Shaping an antibody Fv against a DUF2513 domain-containing protein

An aspartate sits at the end of a short loop in the target, a DUF2513 domain-containing protein, where both chains of the starting antibody Fv meet it. All structures and binding outcomes described here are computed, not measured.

Target sequence: MVTNQDCIRDILLLIESNTTPISPVLQFDTILDNLTYDKSTIVHHINLIYQNNLVDDVNYGDDTVLEVMQLSLKGYQYLDKIRDNTKWNKIKSSTSSFLNMSLPIAIEYILGKF

Starting design: VH: QVQLQESGPGLVKPSETLSLTCTVSGFSISIFSVHWVRQAPGKGLEWLGVILYAGYTRYNTPFTSRLTISVDTSKNQFSLKLSSVTAADTAVYYCARLLQSAGLHWGQGTLVTVSS VL: EIVLTQSPDFQSVTPKEKVTITCRASQSIGEAVHWYQQKPDQSPKLLIKHASELASGIPSRFSGSGSGTDFTLTINSLEAEDAATYYCQQNYNGLITFGQGTKLEIK

Backbone model:
Amino acid sequence: MVTNQDCIRDILLLIESNTTPISPVLQFDTILDNLTYDKSTIVHHINLIYQNNLVDDVNYGDDTVLEVMQLSLKGYQYLDKIRDNTKWNKIKSSTSSFLNMSLPIAIEYILGKF
Amino acid sequence: QVQLQESGPGLVKPSETLSLTCTVSGFSISIFSVHWVRQAPGKGLEWLGVILYAGYTRYNTPFTSRLTISVDTSKNQFSLKLSSVTAADTAVYYCARLLQSAGLHWGQGTLVTVSS
Amino acid sequence: EIVLTQSPDFQSVTPKEKVTITCRASQSIGEAVHWYQQKPDQSPKLLIKHASELASGIPSRFSGSGSGTDFTLTINSLEAEDAATYYCQQNYNGLITFGQGTKLEIK
Repeated sequence: MVTNQDCIRDILLLIESNTTPISPVLQFDTILDNLTYDKSTIVHHINLIYQNNLVDDVNYGDDTVLEVMQLSLKGYQYLDKIRDNTKWNKIKSSTSSFLNMSLPIAIEYILGKF
Repeated sequence: QVQLQESGPGLVKPSETLSLTCTVSGFSISIFSVHWVRQAPGKGLEWLGVILYAGYTRYNTPFTSRLTISVDTSKNQFSLKLSSVTAADTAVYYCARLLQSAGLHWGQGTLVTVSS
Repeated sequence: EIVLTQSPDFQSVTPKEKVTITCRASQSIGEAVHWYQQKPDQSPKLLIKHASELASGIPSRFSGSGSGTDFTLTINSLEAEDAATYYCQQNYNGLITFGQGTKLEIK
């Protein structure tokens, strides 16, 4: 499955909007109810987010995600660079290779520009 | 149980802006997204776009210059505005909710006719 | 853009017969296909989700199968009330597209 950079951003935004230090957990069912992508795409991208340390933790069941913890410091730093829609659209349109990057490379690219 | 109800004027003049409201009831909605879909008479279904609860939008490419989707979370209301309409924009307009990343759950739809 | 192509566009069928409708995607989309029934002057009604999962309240004569690019909706003993237009829909890439529709009529 290919990395969808919009899907990564959508998941990070949803986590940020729905967690606090006191309530740091977002249920997977809530993610499924609020994003357009199919379940397997969402799970794949949560796995990428976890592998790249953008969230504090992910709680897995037998064969699926159960819940996701709040953004890590790295997660906030990455999201801070891409949160604004105007800036995001500009990154996508001005850097044709960005949409084809793996997540580790995309993170390095974005964090390197600031 | 979540219910979706579209409302707005049934007749819009060419070149004007079509404005519709989707009212959500039967759920305490701090978190969810709304999709807009239309169907011209005798034609198939056409996805217009989505708004996430936090206000982030994604539009189908042909509509990016004319379409605005918004939300008023205090009123549990979603809005659609389509500018510079022509007869080709005559359709039944639906708001819908995607549940569990599965299929859409539709409102009743409202017909909008674009005519002089 | 992911294009969904349904076949056939139209079919006239006899009650009690088995009906098969296909949906082909322009790229592999896993199981991210959902099926709807739409009767005249009604909103679409969800029948099948995730390619093969029957939606709540839908009769067991409806079934779905497939993955990747080729998907099938089956009605195993057609009833008169099943005369409608059927659509497939995908949500694989965060954008939604629909098939062009398949109209079933009862002979």

Binder residues carry H: for the heavy chain or L: for the light, target residues have no prefix, and numbering is sequential along each chain. The aspartate, D38, lies against H:S101, L:A32 and L:N91. Nearby T36 is cradled by H:H35, H:L98, L:N91 and L:I96, while H:R58 forms a salt bridge with D10 on a helix. Each variant is built on the best design so far, called the reference.

H:I31R + H:Q100F + L:A32K ranks far worse than the start. No reliable pose emerges, so only the old contacts offer clues. Phenylalanine cannot make the side-chain hydrogen bonds that H:Q100 forms with D33 and the D29 backbone, though either new long, charged residue could also be responsible.

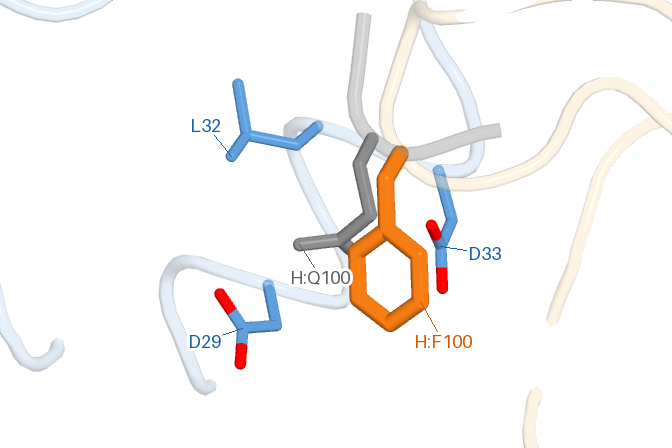
H:Q100F near D29, L32 and D33, with the old side chain gray, the new one orange and target residues blue. The close-ups each come from a single predicted structure, whose polar contacts are dashed; some don't hold up in repeat predictions, and the text doesn't count them.

With H:F32Y in CDR-H1, predicted binding is essentially unchanged. A backbone hydrogen bond to N34 gives way to packing on D33, and H:Y53 gains contacts while H:I31 loses its own. The trade appears even, and the reference stays.

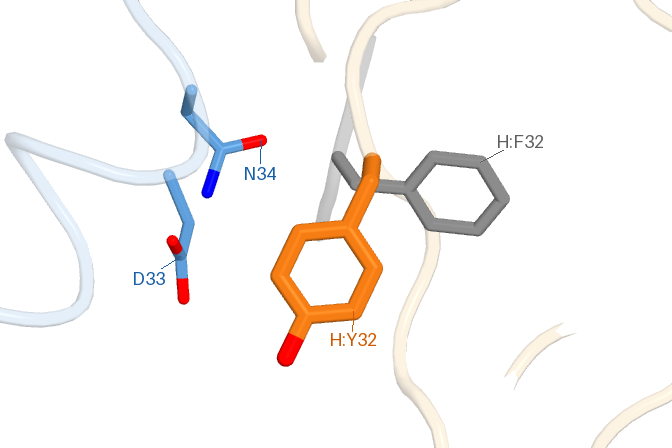
H:F32Y beside target D33 and N34.

H:L52R + H:R97K + L:I96V ranks about level and is set aside. The new CDR-H2 arginine packs against N34 and L35 and pairs with the charge of D10. That gain may be offset by the shorter valine drawing back from T36.

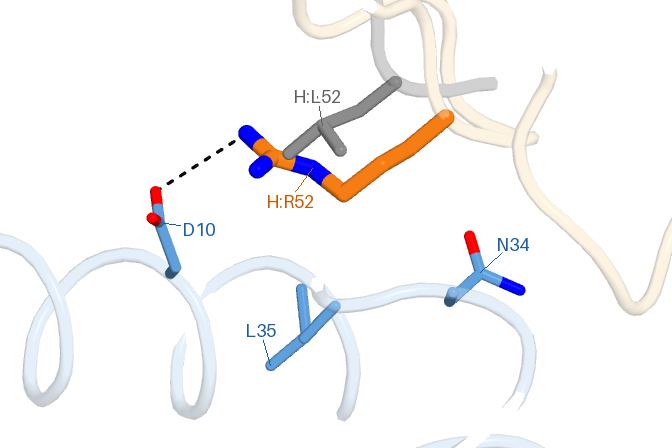
H:L52R with target D10, N34 and L35.

H:S33K + H:Q100D + L:N91H comes out far behind in the prediction, with no dependable pose. Aspartate might be repelled by D29 and D33, and histidine might crowd the loop where L:N91 bonded to the T36 and D38 backbones. The effects cannot be separated.

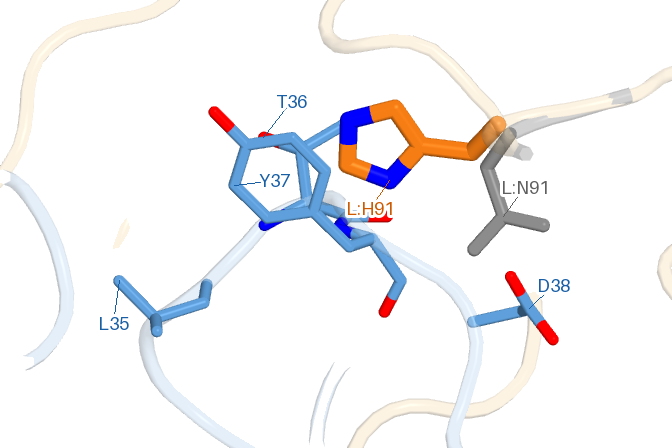
L:N91H laid onto the reference pose, beside target L35 through D38.

H:S101L alone underperforms badly in silico and leaves the pose uncertain. This CDR-H3 serine hydrogen-bonds to the backbones of L32 and Y37. Leucine has no hydroxyl to offer, and its branched shape may fit the spot poorly.

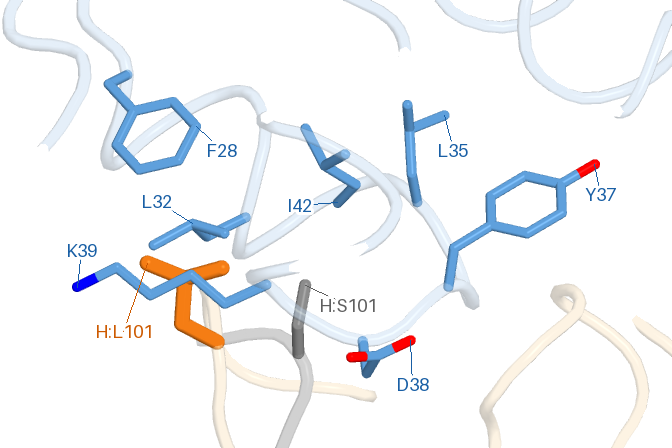
H:S101L laid onto the reference pose, near target L32, Y37, D38 and K39.

H:S33V ranks about the same as the reference and is not kept. Valine rests against N34, which serine only grazed, and the light chain gains hydrogen bonds to D38 and T41. However, H:I31 loses its packing, perhaps cancelling the benefit.

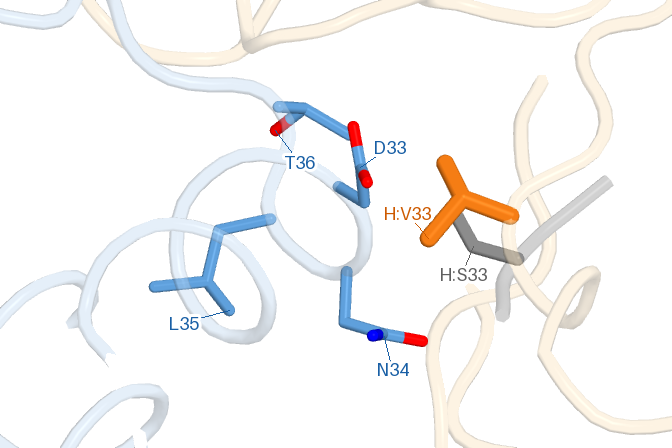
H:S33V alongside target D33 through T36.

H:S33T also leaves predicted binding about where it was. Threonine both packs against N34 and hydrogen-bonds to it, but such bonds may merely replace those made with water. The start remains the reference.

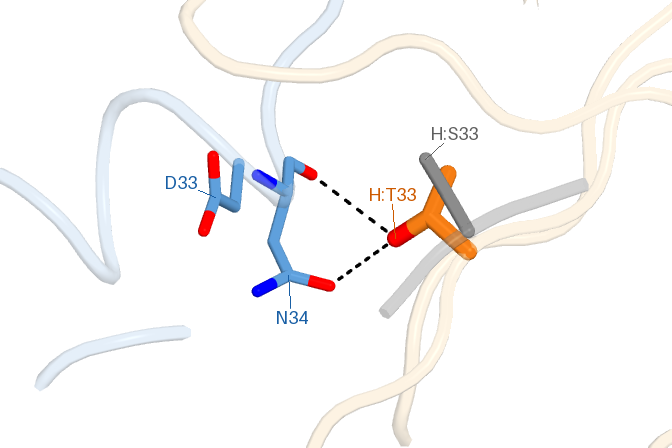
H:S33T next to target D33 and N34.

H:L98H + L:A32N + L:I96L is predicted to bind far more weakly, and its placement is unresolved. All three original side chains are nonpolar and lie against T36 or D38, so adding polarity or changing shape plausibly spoils a close fit around the loop.

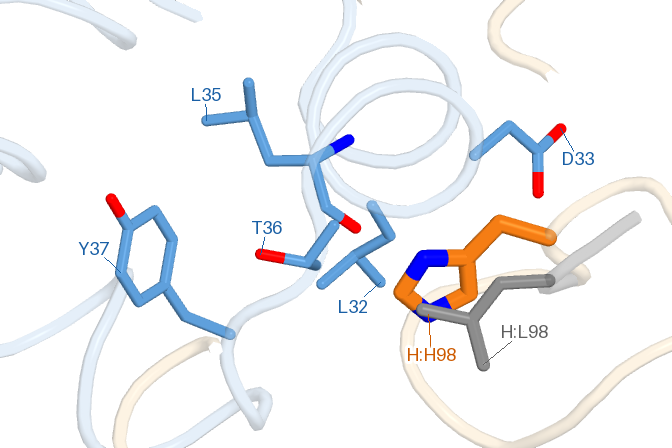
H:L98H among target L32, D33, L35, T36 and Y37.

H:F32Y + L:G30Y + L:N93D ranks better and becomes the reference. Where glycine made no lasting contact, L:Y30 now lies against M1 and hydrogen-bonds to its backbone. H:Y32 packs against N34, L:D93 only skims the target, and L:H50 gains a bond to D38. Since H:F32Y alone was neutral, extending CDR-L1's reach to M1 is an appealing explanation, although no variant isolates it.

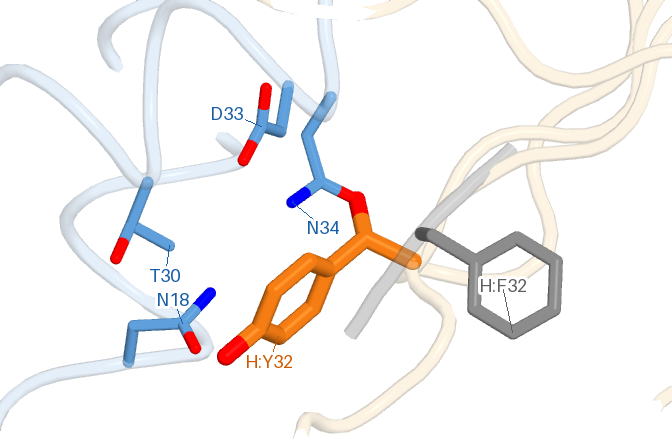
H:F32Y with target N18, T30, D33 and N34.

H:Y56P + H:L98D + L:Y92P falls far behind this reference in the prediction, yielding no trustworthy pose. The prolines remove rings that covered L13, N85 and M1, and may distort their loops. The aspartate would put a charge where leucine met T36.

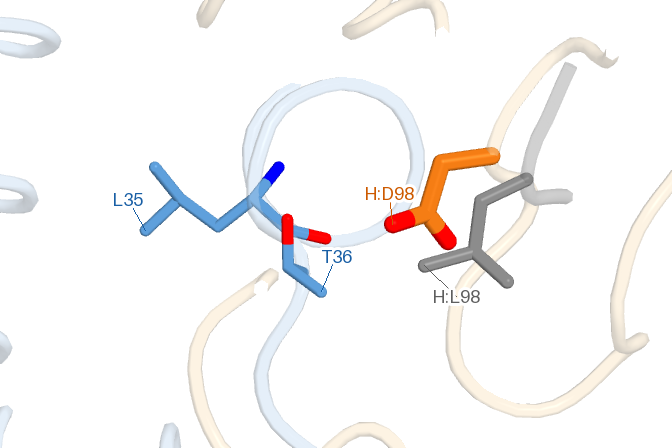
H:L98D laid onto the reference pose, by target L35 and T36.

Predicted binding improves with H:Y53V + H:L99S + H:G103F, and all three carry forward. Their own contacts do not explain why: valine gives up most of the tyrosine's packing on L14 and N18, serine hardly reaches D33, and phenylalanine has no stable target contact. An indirect adjustment is possible, since H:Y32 and H:L98 now settle against D33 while H:H35 and H:L98 leave T36.

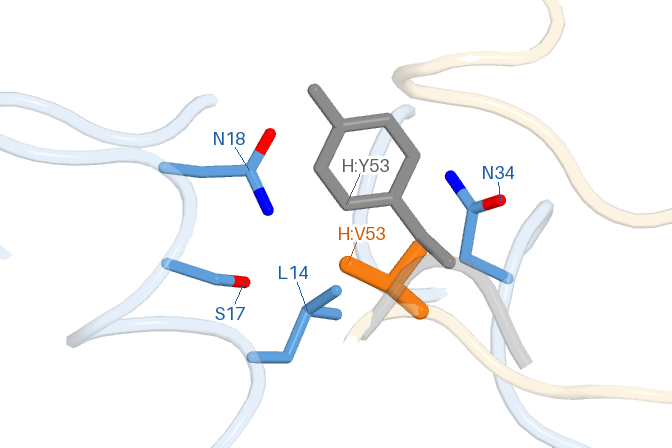
H:Y53V facing target L14, S17, N18 and N34.

H:Y56W makes no real difference to the ranking, so tyrosine stays. Tryptophan keeps the L13 packing and exchanges contact with N85 for a hydrogen bond to D10, suggesting that either aromatic ring serves here.

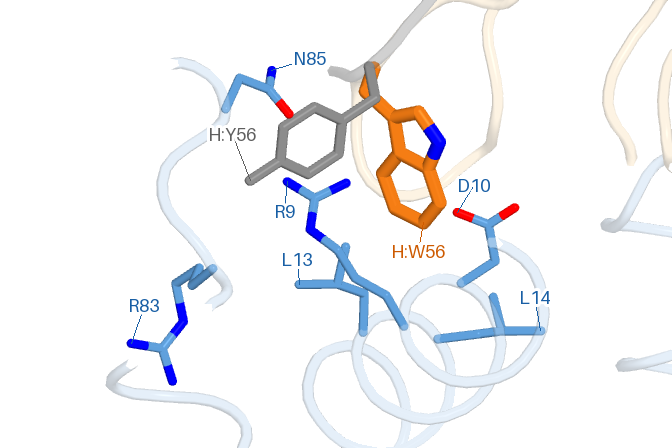
H:Y56W near target D10, L13 and N85.

H:S33V, tried on the current reference, comes out ahead in the prediction and is adopted. Both residues make the same backbone hydrogen bond to N34, so the contacts offer no explanation. Branched valine may steady CDR-H1, but its earlier neutral result implies that any such benefit depends on the surrounding sequence.

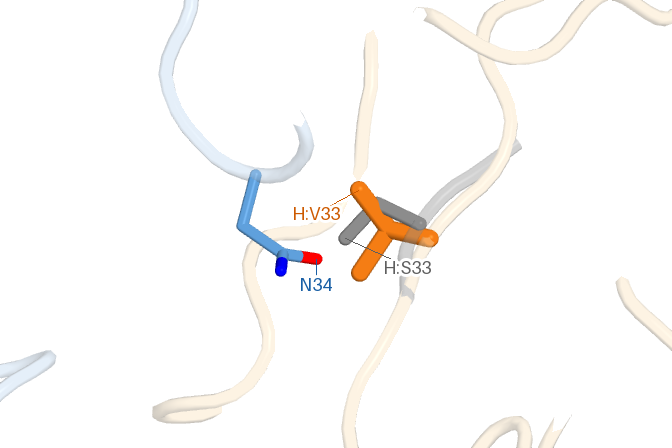
H:S33V beside target N34.

H:S101Y ranks on a par with the reference and is not retained. Serine's hydrogen bonds to the Y37 and K39 backbones are replaced by broader packing across L32, D38 and K39. Bulk alone therefore seems unlikely to explain the leucine result. A flat ring may compensate where a branched chain cannot, although the backgrounds also differ.

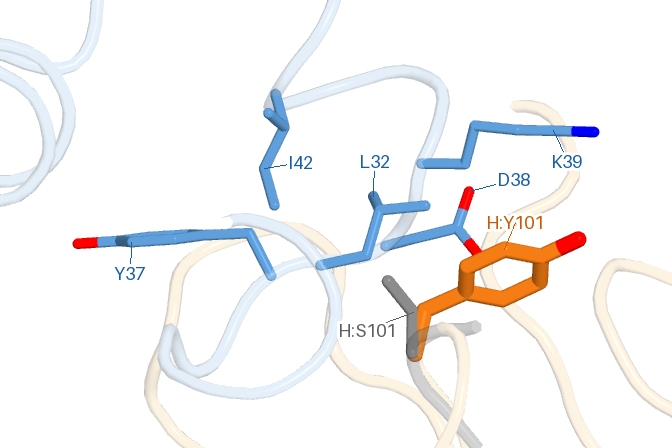
H:S101Y among target L32, Y37, D38 and K39.

L:E31I + L:N91G + L:Y92F ranks much worse. Phenylalanine preserves the tyrosine's contacts, and L:E31 was only at the fringe. Glycine keeps the backbone bond to D38 but loses the packing on Y37 and D38, while hydrogen bonds from H:S101, L:Y30 and L:H50 disappear. Removing the asparagine may loosen this whole region, though it was not tested alone.

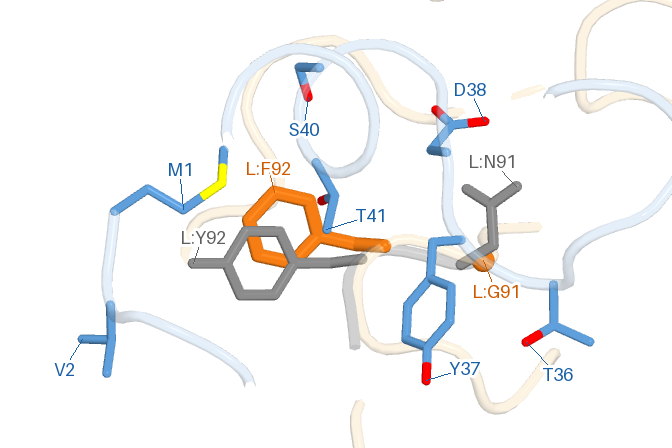
L:N91G and L:Y92F with target M1, Y37, D38 and T41.

H:L52F is predicted to bind more tightly and becomes the reference. Leucine only brushed the target, whereas the larger ring packs against L35 and T36, apparently filling spare room. Its CDR-H2 neighbours gain hydrogen bonds too, H:Y56 to D10 and H:R58 to T36.

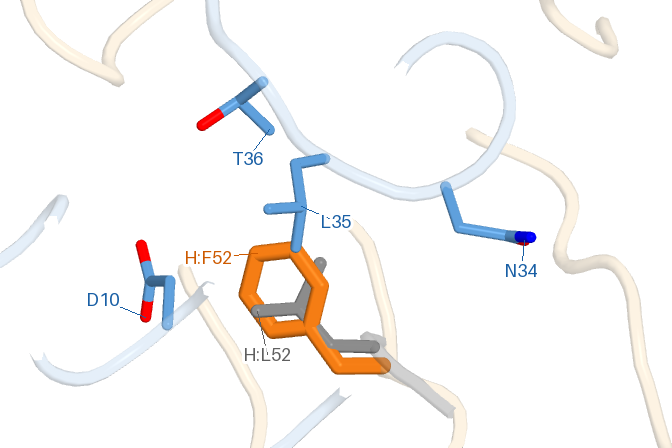
H:L52F near target D10, N34, L35 and T36.

H:F52V underperforms by a wide margin in silico. Valine reaches neither L35 nor T36, and the bonds from H:R58 to T36 and from H:S101 to L32 are lost. This supports the idea that the position needs enough bulk to meet the loop.

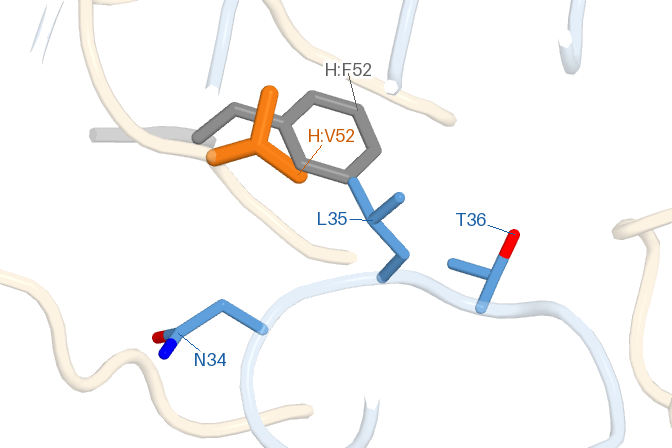
H:F52V beside target N34, L35 and T36.

The best design overall is thus the H:L52F variant, which ranks far better than the start and has a confidently predicted interface. It carries H:F32Y + H:S33V + H:L52F + H:Y53V + H:L99S + H:G103F + L:G30Y + L:N93D.

Final design: VH: QVQLQESGPGLVKPSETLSLTCTVSGFSISIYVVHWVRQAPGKGLEWLGVIFVAGYTRYNTPFTSRLTISVDTSKNQFSLKLSSVTAADTAVYYCARLSQSAFLHWGQGTLVTVSS VL: EIVLTQSPDFQSVTPKEKVTITCRASQSIYEAVHWYQQKPDQSPKLLIKHASELASGIPSRFSGSGSGTDFTLTINSLEAEDAATYYCQQNYDGLITFGQGTKLEIK

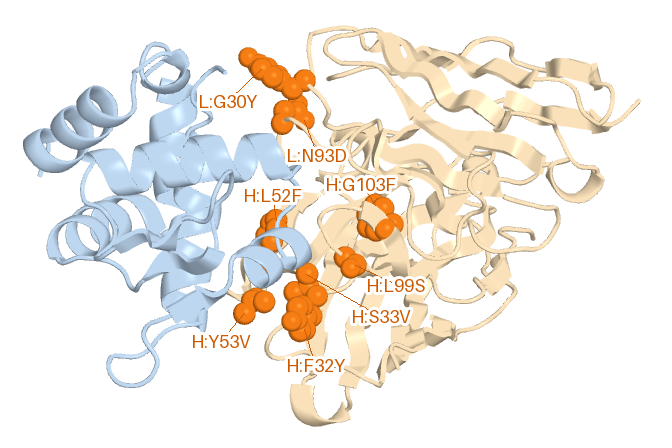
The final complex, with the target pale blue, the binder pale orange and side chains that differ from the start as orange spheres.

The predictions favor a binder that closely follows the target from L32 to D38. That means phenylalanine at H:52 against L35 and T36, asparagine at L:91 against Y37 and D38, and a backbone-bonding serine at H:101, where tyrosine is also tolerated. Target aspartates take complementary partners: H:R58 for D10, H:R97 for D33, H:Q100 for D29, and L:H34 and L:H50 for D38. Aromatics cover the edges, with H:56 on L13 and L:30 and L:92 on M1, while valine at H:33 helps in the later background.

The clearest things to avoid are valine at H:52 and leucine at H:101. With less certainty, because the substitutions came in groups, the predictions also disfavor polar or charged replacements for H:L98 and L:A32, the loss of H:Q100 or L:N91, and prolines in place of the contacting tyrosines.